The target is a DUF86 domain-containing protein, and the binder is a nanobody. Both chains are numbered sequentially.

Target sequence: MAKRILKFFISDILDAANKIENYVESIEDFDDFKNNEEKIDAIVRNFEIIGEAANNIPKEIKLKYPDINWRDMVTMRNILSHEYFQVALQVVWDTIKEDIPNIKLLMEHILKDLEDK

Starting nanobody, the first baseline: QVQLVESGGGLVQAGGSLRLSCAASGSIFGTIEMGWYRQAPGKQRELVATIRPIFLIIYADSVKGRFTISRDNAKNTVYLQMNSLKPEDTAVYYCRHLLWENGVKVSYWGQGTQVTVSS

Computed backbone of the complex, before any changes:
């Protein structure tokens, strides 16, 4: 895969992660989050973008970054099935608060690696 | 209630491989972290690897590059693939799930599975 095309997929993940953080920036707590259907829909769309981009990243690249849960990143949408939706939103909220900042740093690191010759 | 059952332990020669499995049953919805810990005789229980459902995997420095954590959501099972095993990996390995239960985070532990690596 050409480095330029790979860079686009990594940038898509980073951009989507940034959007998710922006959507929750004004939300005070989980109770406010779970009742904001419009922002939840936007966040779900950005998780789908992350999953689609991650799916296009070659396995050999994924093996270089073992601290990233690439497989579950691809399948994130399955967590948001209708069954037990409120519990799924609790997991999503925890993930946004605890994991998104680290994913942004990891994506930035990968982009820097790709720019180095 | 959550029940965790580990399997796949045993005796193996140094340089060998084992795959541990942890099958979870019960009210496992709300799981936010799964992991493997180990405890050698006379030592404190220590982290080996954790997997969070969406983005992050964490490995202890002593096992990076040799161990791989993964999961199968359809089977509610988490795995630890252990390659290039060393005598110092000898321990009882415990599975842990961290989940939201009634508004609080609760940890559940398995009974453990023995891994013995002979030189």
């Amino acid at each position: 895969m050409a480095k330029r095309i790979l860079k686009f997929f990594i940038s898509d993940i980073l951009d989507a992660a940034n959007k998710i953080e922006n959507y929750v920036e004004s939300i005070e707590d989980f109770d406010d989050f779970k009742n904001n259907e419009e922002k939840i829909d936007a966040i779900v769309r950005n998780f789908e973008i992350i999953g689609e981009a991650a799916n296009n990243i070659p396995k050999e690249i994924k093996l270089k970054y073992p601290d990233i849960n690439w497989r579950d990143m691809v399948t994130m949408r399955n967590i948001l099935s209708h069954e037990y939706f409120q519990v799924a939103l609790q997991v999503v909220w925890d993930t946004i608060k605890e994991d998104i900042p680290n994913i942004k740093l990891l994506m930035e690191h990968i982009l820097k690696d790709l720019e180095d010759k | 209630q959550v029940q965790l059952v580990e399997s796949g332990g045993g005796l193996v020669q140094a340089g060998g491989s084992l795959r541990l499995s942890c099958a979870a049953s019960g009210s496992i919805f709300g799981t936010i972290e799964m992991g493997w810990y180990r405890q050698a005789p006379g030592k404190q229980r220590e982290l080996v690897a954790t997997i969070r459902p969406i983005f992050l995997i964490i490995y202890a420095d002593s096992v990076k590059g040799r161990f791989t954590i993964s999961r199968d959501n359809a089977k509610n099972t988490v795995y630890l693939q252990m390659n290039s095993l060393k005598p110092e990996d000898t321990a009882v390995y415990y599975c842990r799930h961290l989940l939201w239960e009634n508004g609080v985070k609760v940890s559940y532990w398995g009974q453990g599975t023995q891994v013995t690596v002979s030189s």

Every structure and outcome below is a model's prediction; none has been measured in an experiment.

## Variant 1: I54Y

The I54Y variant, modelled in complex with the target, is seemingly a much stronger binder, and it becomes the baseline. Residue 54 sits in CDR2. The isoleucine pairs backbone to backbone with target M73 and lies against target M76, I79 and T95. Tyrosine keeps the backbone pairing and the contacts with M76 and I79, but trades T95 for T75. A likely reason for the gain is that the larger aromatic side chain covers more of this mostly hydrophobic patch.

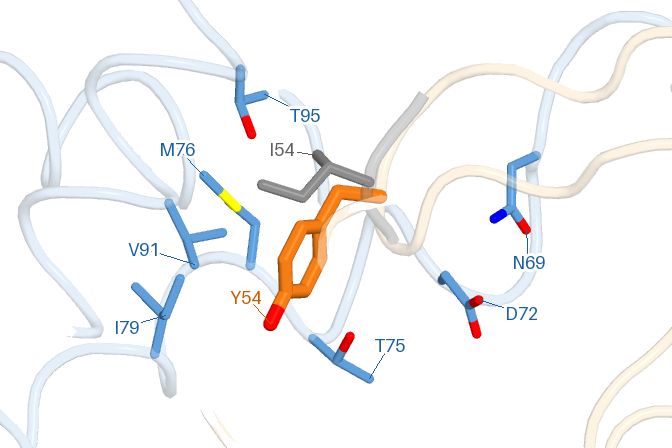
I54Y, with the old side chain in gray, the new one in orange and target residues including T75, M76, I79 and T95 in blue. Here and below, any dashes link polar atoms that lie close in one sampled model; only those that persist from model to model count as bonds in the text.

## Variant 2: Y54F, L98Y, N102D, V104E

Looking at Y54F, L98Y, N102D and V104E together, the predicted binding verdict is unfavorable, so the baseline keeps Y54. F54 retains the backbone H-bond with target M73 and swaps T75 for T95. The three CDR3 positions have no lasting target contact before or after. Elsewhere the binder gains salt bridges from R52 to target E98 and from K64 to target D67, plus a W100 H-bond to target D94. It loses I32's contacts with target V91 and D94, and I51's with target N69. Those lost CDR contacts may outweigh the polar gains, but the four substitutions can't be separated.

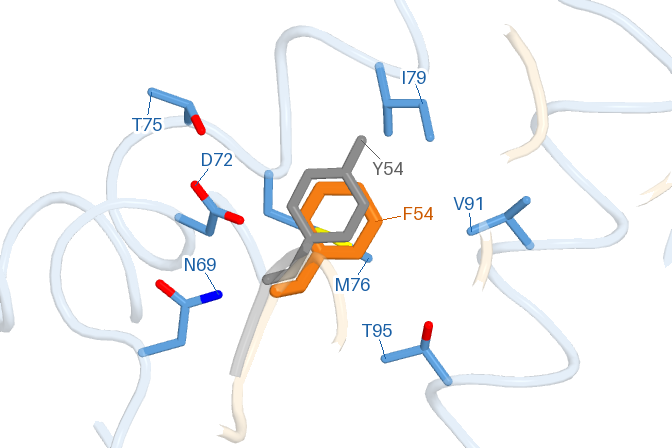
Y54F beside target residues including T75, M76, I79 and T95.

## Variant 3: L56H

Probably, L56H leaves the binder holding the target much less tightly; the baseline stands. L56, in CDR2, rests against target D99, N102 and I103. Histidine still reaches D99 and N102 but loses I103. This is a single substitution, so the predicted drop belongs to it. The likely problem is a more polar ring where leucine offered a purely hydrophobic surface.

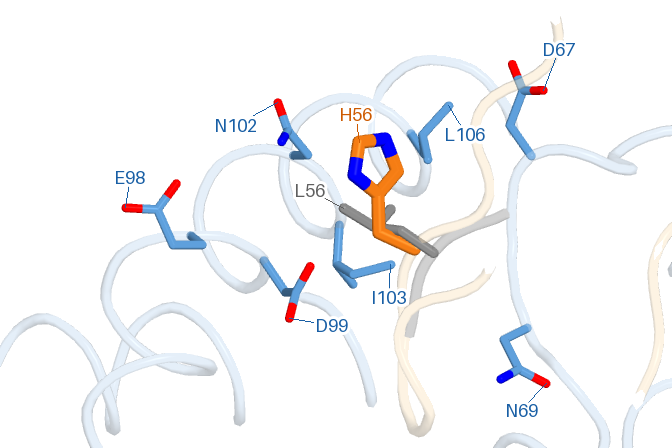
L56H beside target residues including D99, N102, I103 and L106.

## Variant 4: I51T

I51T on the target: probable large impairment, and the baseline is unchanged. I51 is a CDR2 residue whose side chain lies against target N69. Threonine forms an H-bond to N69 instead, and the binder's K64 gains a salt bridge with target D67. On paper that looks like a fair exchange, yet the prediction falls sharply. Perhaps the smaller, more polar side chain gives up hydrophobic bulk that the H-bond can't repay.

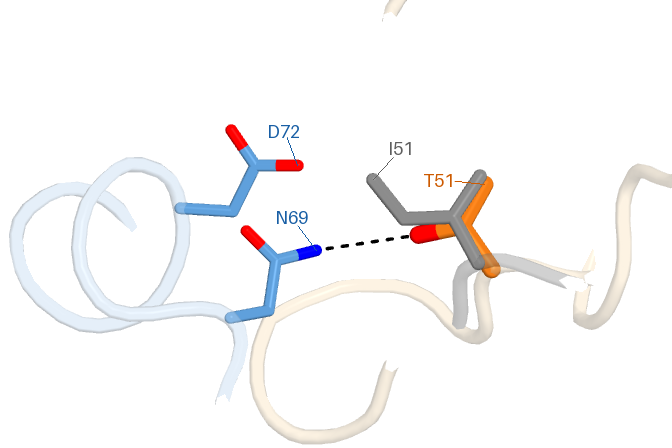
I51T beside target N69 and D72.

## Variant 5: R52G, L56F, I57V

For binding to the target, the combination of R52G, L56F and I57V is predicted to be highly detrimental, and none of it is kept. In the baseline, R52 forms salt bridges with target D94 and D99 and a backbone H-bond to target N69. L56 covers D99, N102 and I103, while I57 pairs backbone to backbone with target D67 and touches N69. The model can't place this variant reliably, so its new contacts are unreadable. Glycine does remove the positive charge facing two aspartates, which may contribute, though the trio isn't resolved.

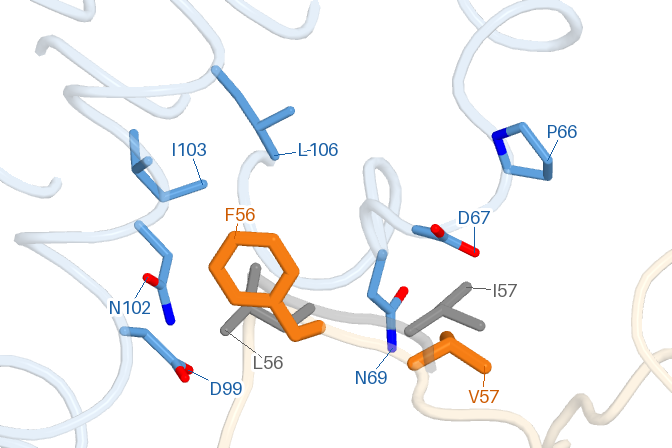
L56F and I57V beside target residues including D67, N69, D99 and I103.

## Variant 6: L56F

The L56F variant, modelled in complex with the target, is seemingly a weaker binder, so L56 stays. Phenylalanine keeps all of leucine's contacts, with target D99, N102 and I103, and adds L106. Meanwhile, I51 loses its contact with target N69, and I57 loses its side-chain contact with target D67. The bulkier ring may disturb its CDR2 neighbors. Alone, this substitution is predicted to cost less than the previous trio did.

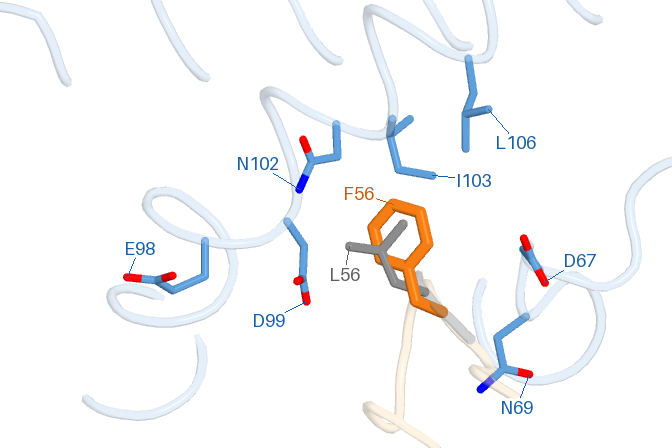
L56F beside target residues including D99, N102, I103 and L106.

## Variant 7: F29V, G30R, P53G, Y54W

Looking at F29V, G30R, P53G and Y54W as a set, the predicted binding verdict is unfavorable, and the baseline holds. In CDR1, residue 29 moves from target Y84 to I79, and R30 lies on target V87, where glycine only grazed V87 and V91. In CDR2, W54 spreads over target D72, M76, I79, V91, V92 and T95 and keeps the backbone H-bond with M73. However, the backbone H-bonds of residues 52 and 53 to target N69 disappear, as do I32's contact with V91 and I51's with N69. K64 gains a salt bridge with target D67. Replacing rigid proline with flexible glycine may loosen the loop, but no single substitution can be blamed.

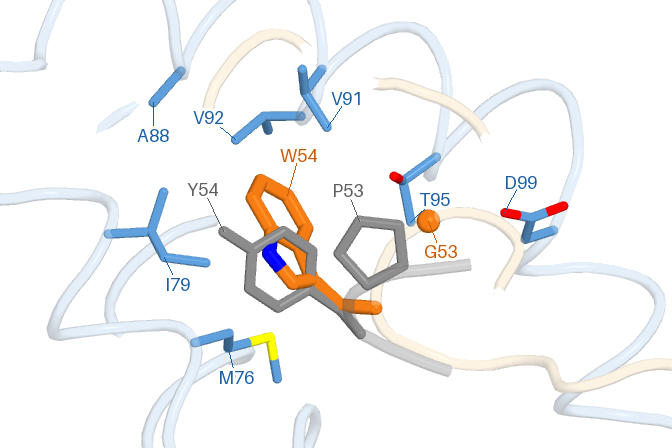
Y54W and P53G beside target residues including M76, I79, V91 and T95.

## Variant 8: I51N, F55M, L56N, W100Y

Probably, I51N, F55M, L56N and W100Y together leave the binder holding the target much less tightly; the baseline is retained. N51 H-bonds to target N69 rather than resting on it. The side chain of N56 H-bonds to target D99, including its backbone, and to N102, while still touching N102 and I103. M55 keeps its backbone pairing with target N69 and its contacts with F47, M73, T95, D99 and I103, but loses I50, M76 and I100. Y100, in CDR3, still covers target Q90, and Y54 exchanges T75 for V91. Two asparagines replacing hydrophobic side chains are a plausible burden, despite their H-bonds.

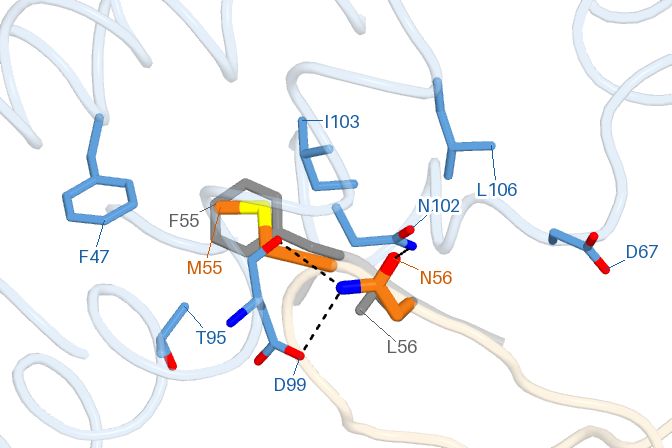
F55M and L56N beside target residues including F47, D99, N102 and I103.

## Variant 9: I32A, F55Y, L56T

I32A, F55Y and L56T on the target: probable large impairment, with the baseline unmoved. I32, in CDR1, touches target V91 and D94; alanine has no lasting contact. Y55 retains most of phenylalanine's contacts but loses target I50. T56 keeps only an H-bond to target D99, and Y54 loses its backbone H-bond with M73. New contacts from R52 to target E98 and from Y54 to D72 and V91 don't rescue the prediction. Smaller side chains at 32 and 56 probably leave less hydrophobic surface covered, though the shares are unknown.

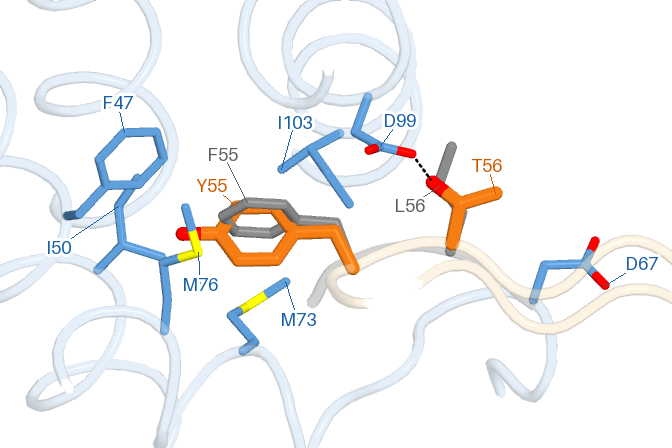
F55Y and L56T beside target residues including F47, I50, D99 and I103.

## Variant 10: F29N, F55Y, W100D

For binding to the target, F29N, F55Y and W100D combined are predicted to be highly detrimental, and the baseline stays put. Before the change, F29 touches target Y84, W100 covers Q90, and F55 sits among F47, I50, M73, M76, T95, D99, I100 and I103. Afterward the modelled pose is too uncertain to read. D100 swaps a large aromatic for a negative charge near an acidic stretch of the target, a possible but unisolated cause.

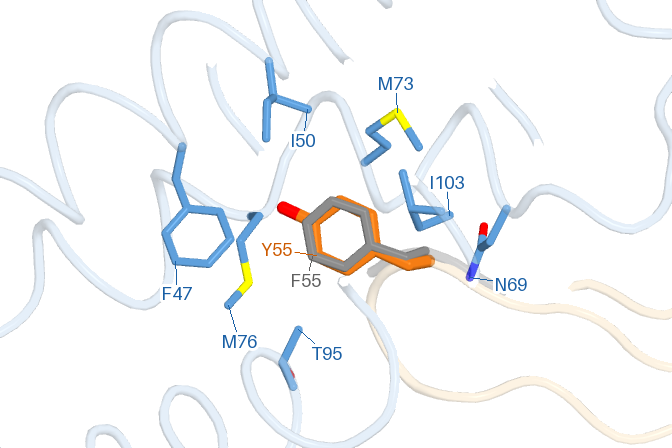
F55Y beside target residues including F47, I50, M76 and I103.

## Variant 11: P53R, L56N, I57S, W100E

The variant carrying P53R, L56N, I57S and W100E, modelled in complex with the target, is seemingly a much weaker binder, so nothing carries forward. The substitutions affect P53's backbone H-bond to target N69, L56's contacts with D99, N102 and I103, I57's place beside D67 and N69, and W100's cover over Q90. No dependable pose shows what replaces them. Three hydrophobic side chains become polar or charged, which could explain much of the loss, but not which one matters most.

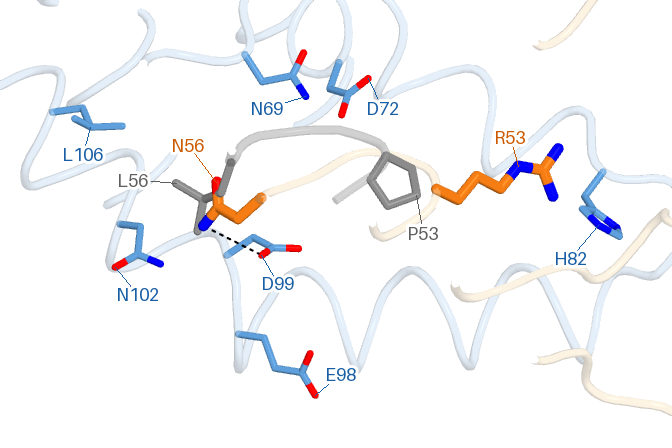
L56N and P53R beside target residues including N69, D72, D99 and N102.

## Variant 12: F29P, F55Y, L56G, Y59W

Looking at F29P, F55Y, L56G and Y59W, the predicted binding verdict is strongly unfavorable; the baseline remains. F29 touches target Y84, and Y59, at the edge of CDR2, only grazes P66 and D67. The heavier contacts belong to F55, in its hydrophobic pocket, and to L56. Again the model commits to no clear pose. Glycine at 56 has no side chain to cover target I103, a likely handicap, but the other three changes cloud the picture.

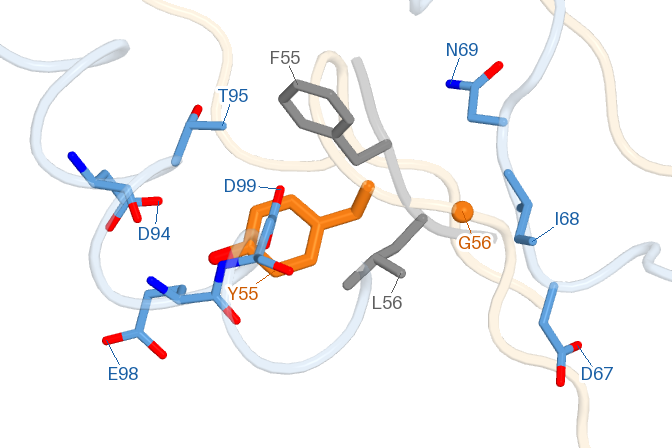
F55Y and L56G, laid onto the earlier design's pose, beside target residues including N69, T95 and D99.

## Variant 13: G30P

Probably, G30P leaves the binder holding the target much less tightly, and G30 is kept. This CDR1 glycine merely brushes target V87 and V91; proline contacts both firmly, and P53 and Y54 also gain V91. In return, I32 loses V91, Y54 loses T75, and the framework residue R71 loses its salt bridge with target D72. Proline's rigidity may shift the loop, so that local gains cost contacts elsewhere.

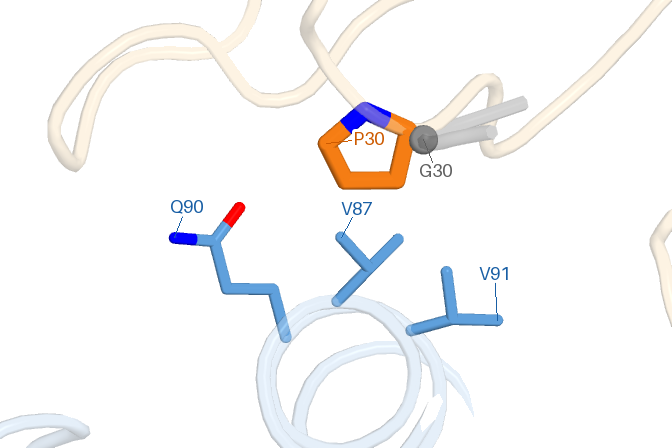
G30P beside target V87, Q90 and V91.

## Variant 14: R52K, P53T, L56F, I57P

R52K, P53T, L56F and I57P on the target: probable large impairment, and the baseline persists. All four lie in CDR2, where the baseline has R52's salt bridges with target D94 and D99, backbone H-bonds from residues 52 and 53 to N69, and I57's backbone pairing with D67. The new arrangement can't be modelled with confidence. Lysine preserves the positive charge, so charge loss isn't the explanation. Proline at 57 restricts the backbone and may upset that pairing, though this is untested alone.

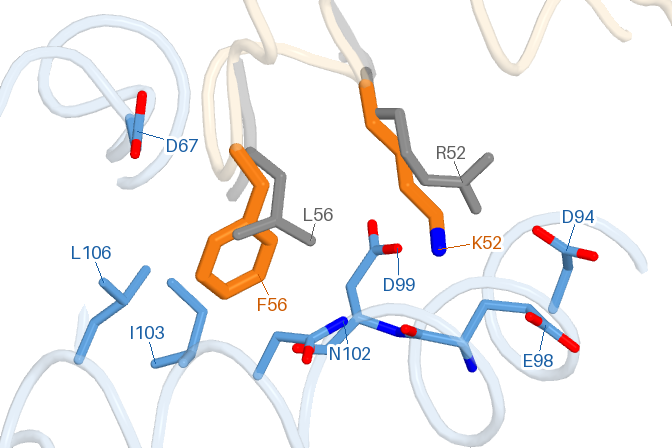
L56F and R52K, laid onto the earlier design's pose, beside target residues including D94, D99, N102 and I103.

## Variant 15: I32V, I51S, R52E, F55W

For binding to the target, I32V, I51S, R52E and F55W together are predicted to be highly detrimental, leaving the baseline as it was. I32 touches target V91 and D94, I51 touches N69, and F55 fills the pocket around F47 and I103. The resulting pose is unclear. R52E is the most suspect on chemical grounds: it puts a negative charge where arginine met target D94 and D99, inviting repulsion. The set doesn't prove it.

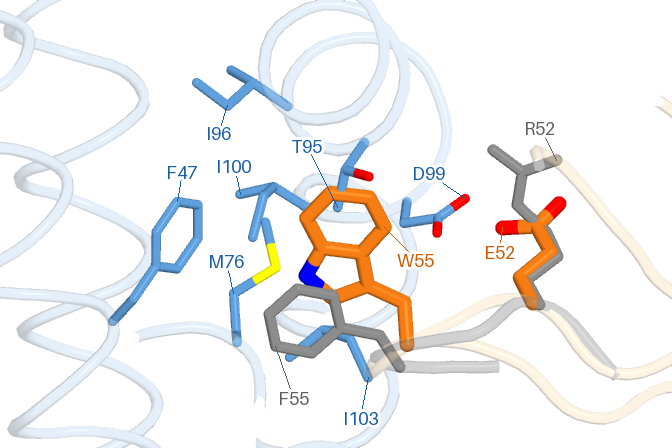
F55W and R52E, laid onto the earlier design's pose, beside target residues including F47, D99, I100 and I103.

## Variant 16: I28L, T31L, L56M

The variant with I28L, T31L and L56M, modelled in complex with the target, is seemingly a stronger binder, and all three substitutions join I54Y in the baseline. In CDR1, residue 28 has no lasting target contact either way, and residue 31 only skims V91. M56 keeps leucine's contacts with target D99, N102 and I103 and adds L106. Methionine's long, flexible hydrophobic side chain may suit this surface, but the gain belongs to the trio.

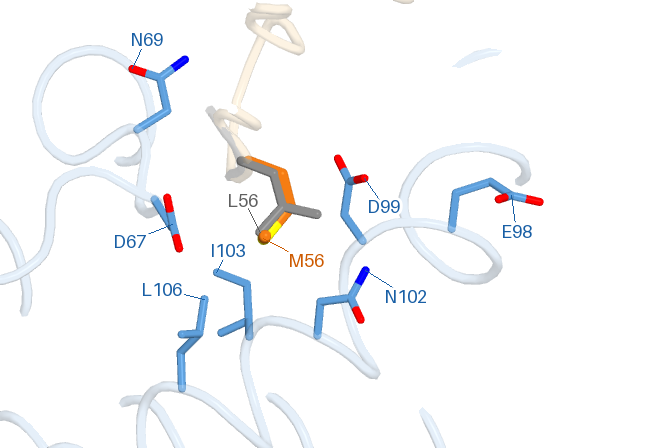
L56M beside target residues including D99, N102, I103 and L106.

## Variant 17: F29P, P53I, F55M, L98S

Looking at F29P, P53I, F55M and L98S, the predicted binding verdict is favorable, and all four enter the baseline. P29 lightly touches target V87 and V91 instead of resting on Y84. I53 grazes V91 as well as N69 and D72. M55 keeps the contacts of F55 and adds target I50, while S98, like L98, has no lasting contact. W100 gains an H-bond to target D94, and Y54 loses T75. Flexible methionine may fit the hydrophobic pocket well, but the contributions aren't separated.

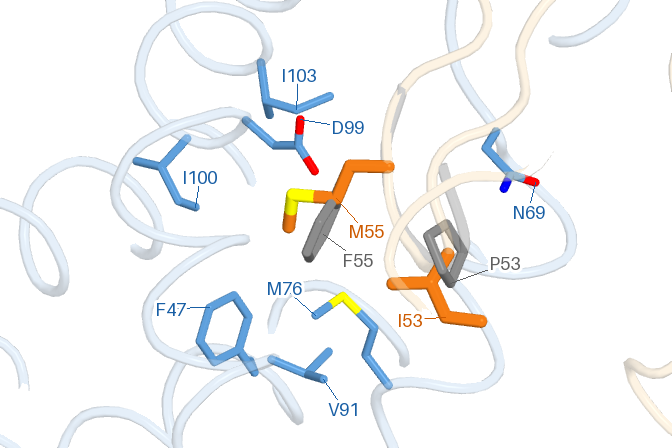
F55M and P53I beside target residues including F47, N69, V91 and I103.

## Variant 18: R52K, I53R, Y59T

Probably, R52K, I53R and Y59T leave the binder holding the target much less tightly, so the baseline is unaltered. K52 keeps the backbone H-bond to target N69 and the salt bridge with D99, but loses the one with D94 and the contact with E98. R53 gains a backbone H-bond to N69, and T59 loses tyrosine's light touch on P66 and D67. I32 also loses V91, I51 loses N69 and M55 loses I50. Lysine, though positively charged, seems an incomplete stand-in for arginine here; the other two changes may add to the loss.

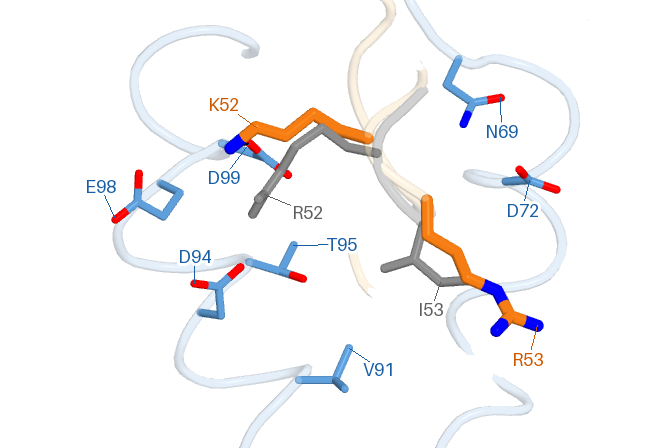
R52K and I53R beside target residues including N69, D94, E98 and D99.

## Variant 19: I32L, I51L, R52N, Y54F

I32L, I51L, R52N and Y54F on the target: probable large impairment, and the baseline is kept. These positions supply I32's contacts with target V91 and D94, I51's with N69, R52's salt bridges, and Y54's contacts with M76, I79, V91 and T95. No trustworthy pose emerges. Asparagine removes the positive charge facing target D94 and D99, a reasonable suspect, but the set leaves the cause open.

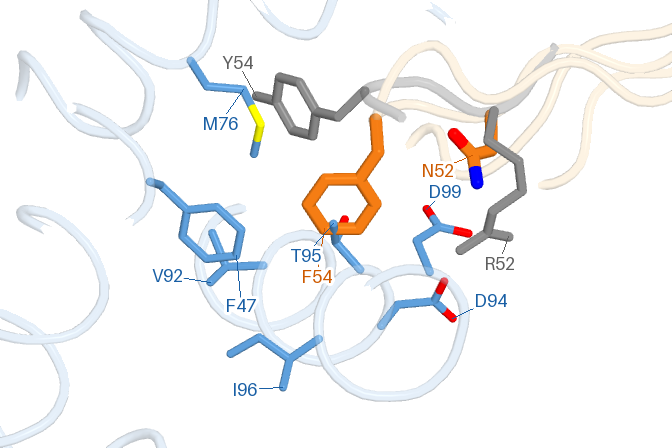
Y54F and R52N, laid onto the earlier design's pose, beside target residues including F47, M76, D94 and D99.

## The best design and what the target wants

The best design overall is the variant with F29P, P53I, F55M and L98S, built on I54Y, I28L, T31L and L56M. It is predicted to bind far better than the starting nanobody.

Final nanobody: QVQLVESGGGLVQAGGSLRLSCAASGSLPGLIEMGWYRQAPGKQRELVATIRIYMMIIYADSVKGRFTISRDNAKNTVYLQMNSLKPEDTAVYYCRHSLWENGVKVSYWGQGTQVTVSS

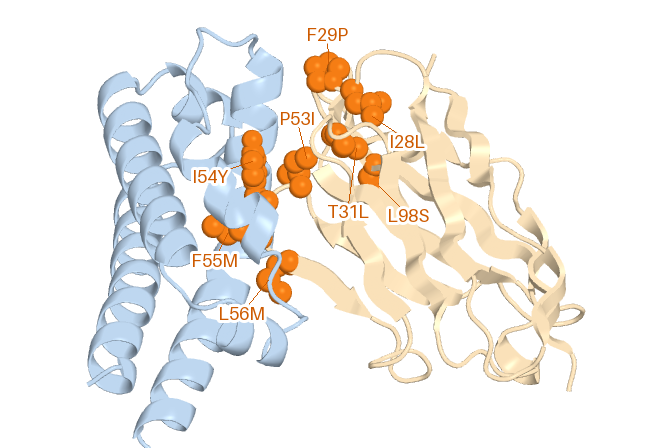
The whole final complex, with the target in pale blue, the binder in pale orange and the side chains that differ from the start as orange spheres.

The predictions favor a CDR2 that combines hydrophobic side chains with one well-placed positive charge. At 54, tyrosine has the clearest support, since I54Y was tested alone; phenylalanine and tryptophan appear only in weaker sets. At 55, a large hydrophobic side chain suits the pocket formed by target F47, I50, M73, M76, I100 and I103. Methionine belongs to the best design, though it also appears in a failed set. At 56, methionine or leucine is favored over histidine or phenylalanine, both worse alone, and over asparagine, threonine or glycine, seen only in failed sets.

Position 51 favors isoleucine: threonine alone is predicted to be much worse, even with its H-bond to target N69. Position 52 favors arginine, which faces target D94 and D99; every set replacing it fails, including both with lysine. Keeping I32, I57 and W100 is also the safer choice, although their replacements were never tested alone. G30 is best left as glycine, since proline there is predicted to be harmful by itself.

What to avoid, then, is polar substitution in the hydrophobic part of CDR2, and negative charge facing target D94, E98 and D99. New contacts alone are a poor guide: several variants gain salt bridges or H-bonds and are still predicted to bind less well.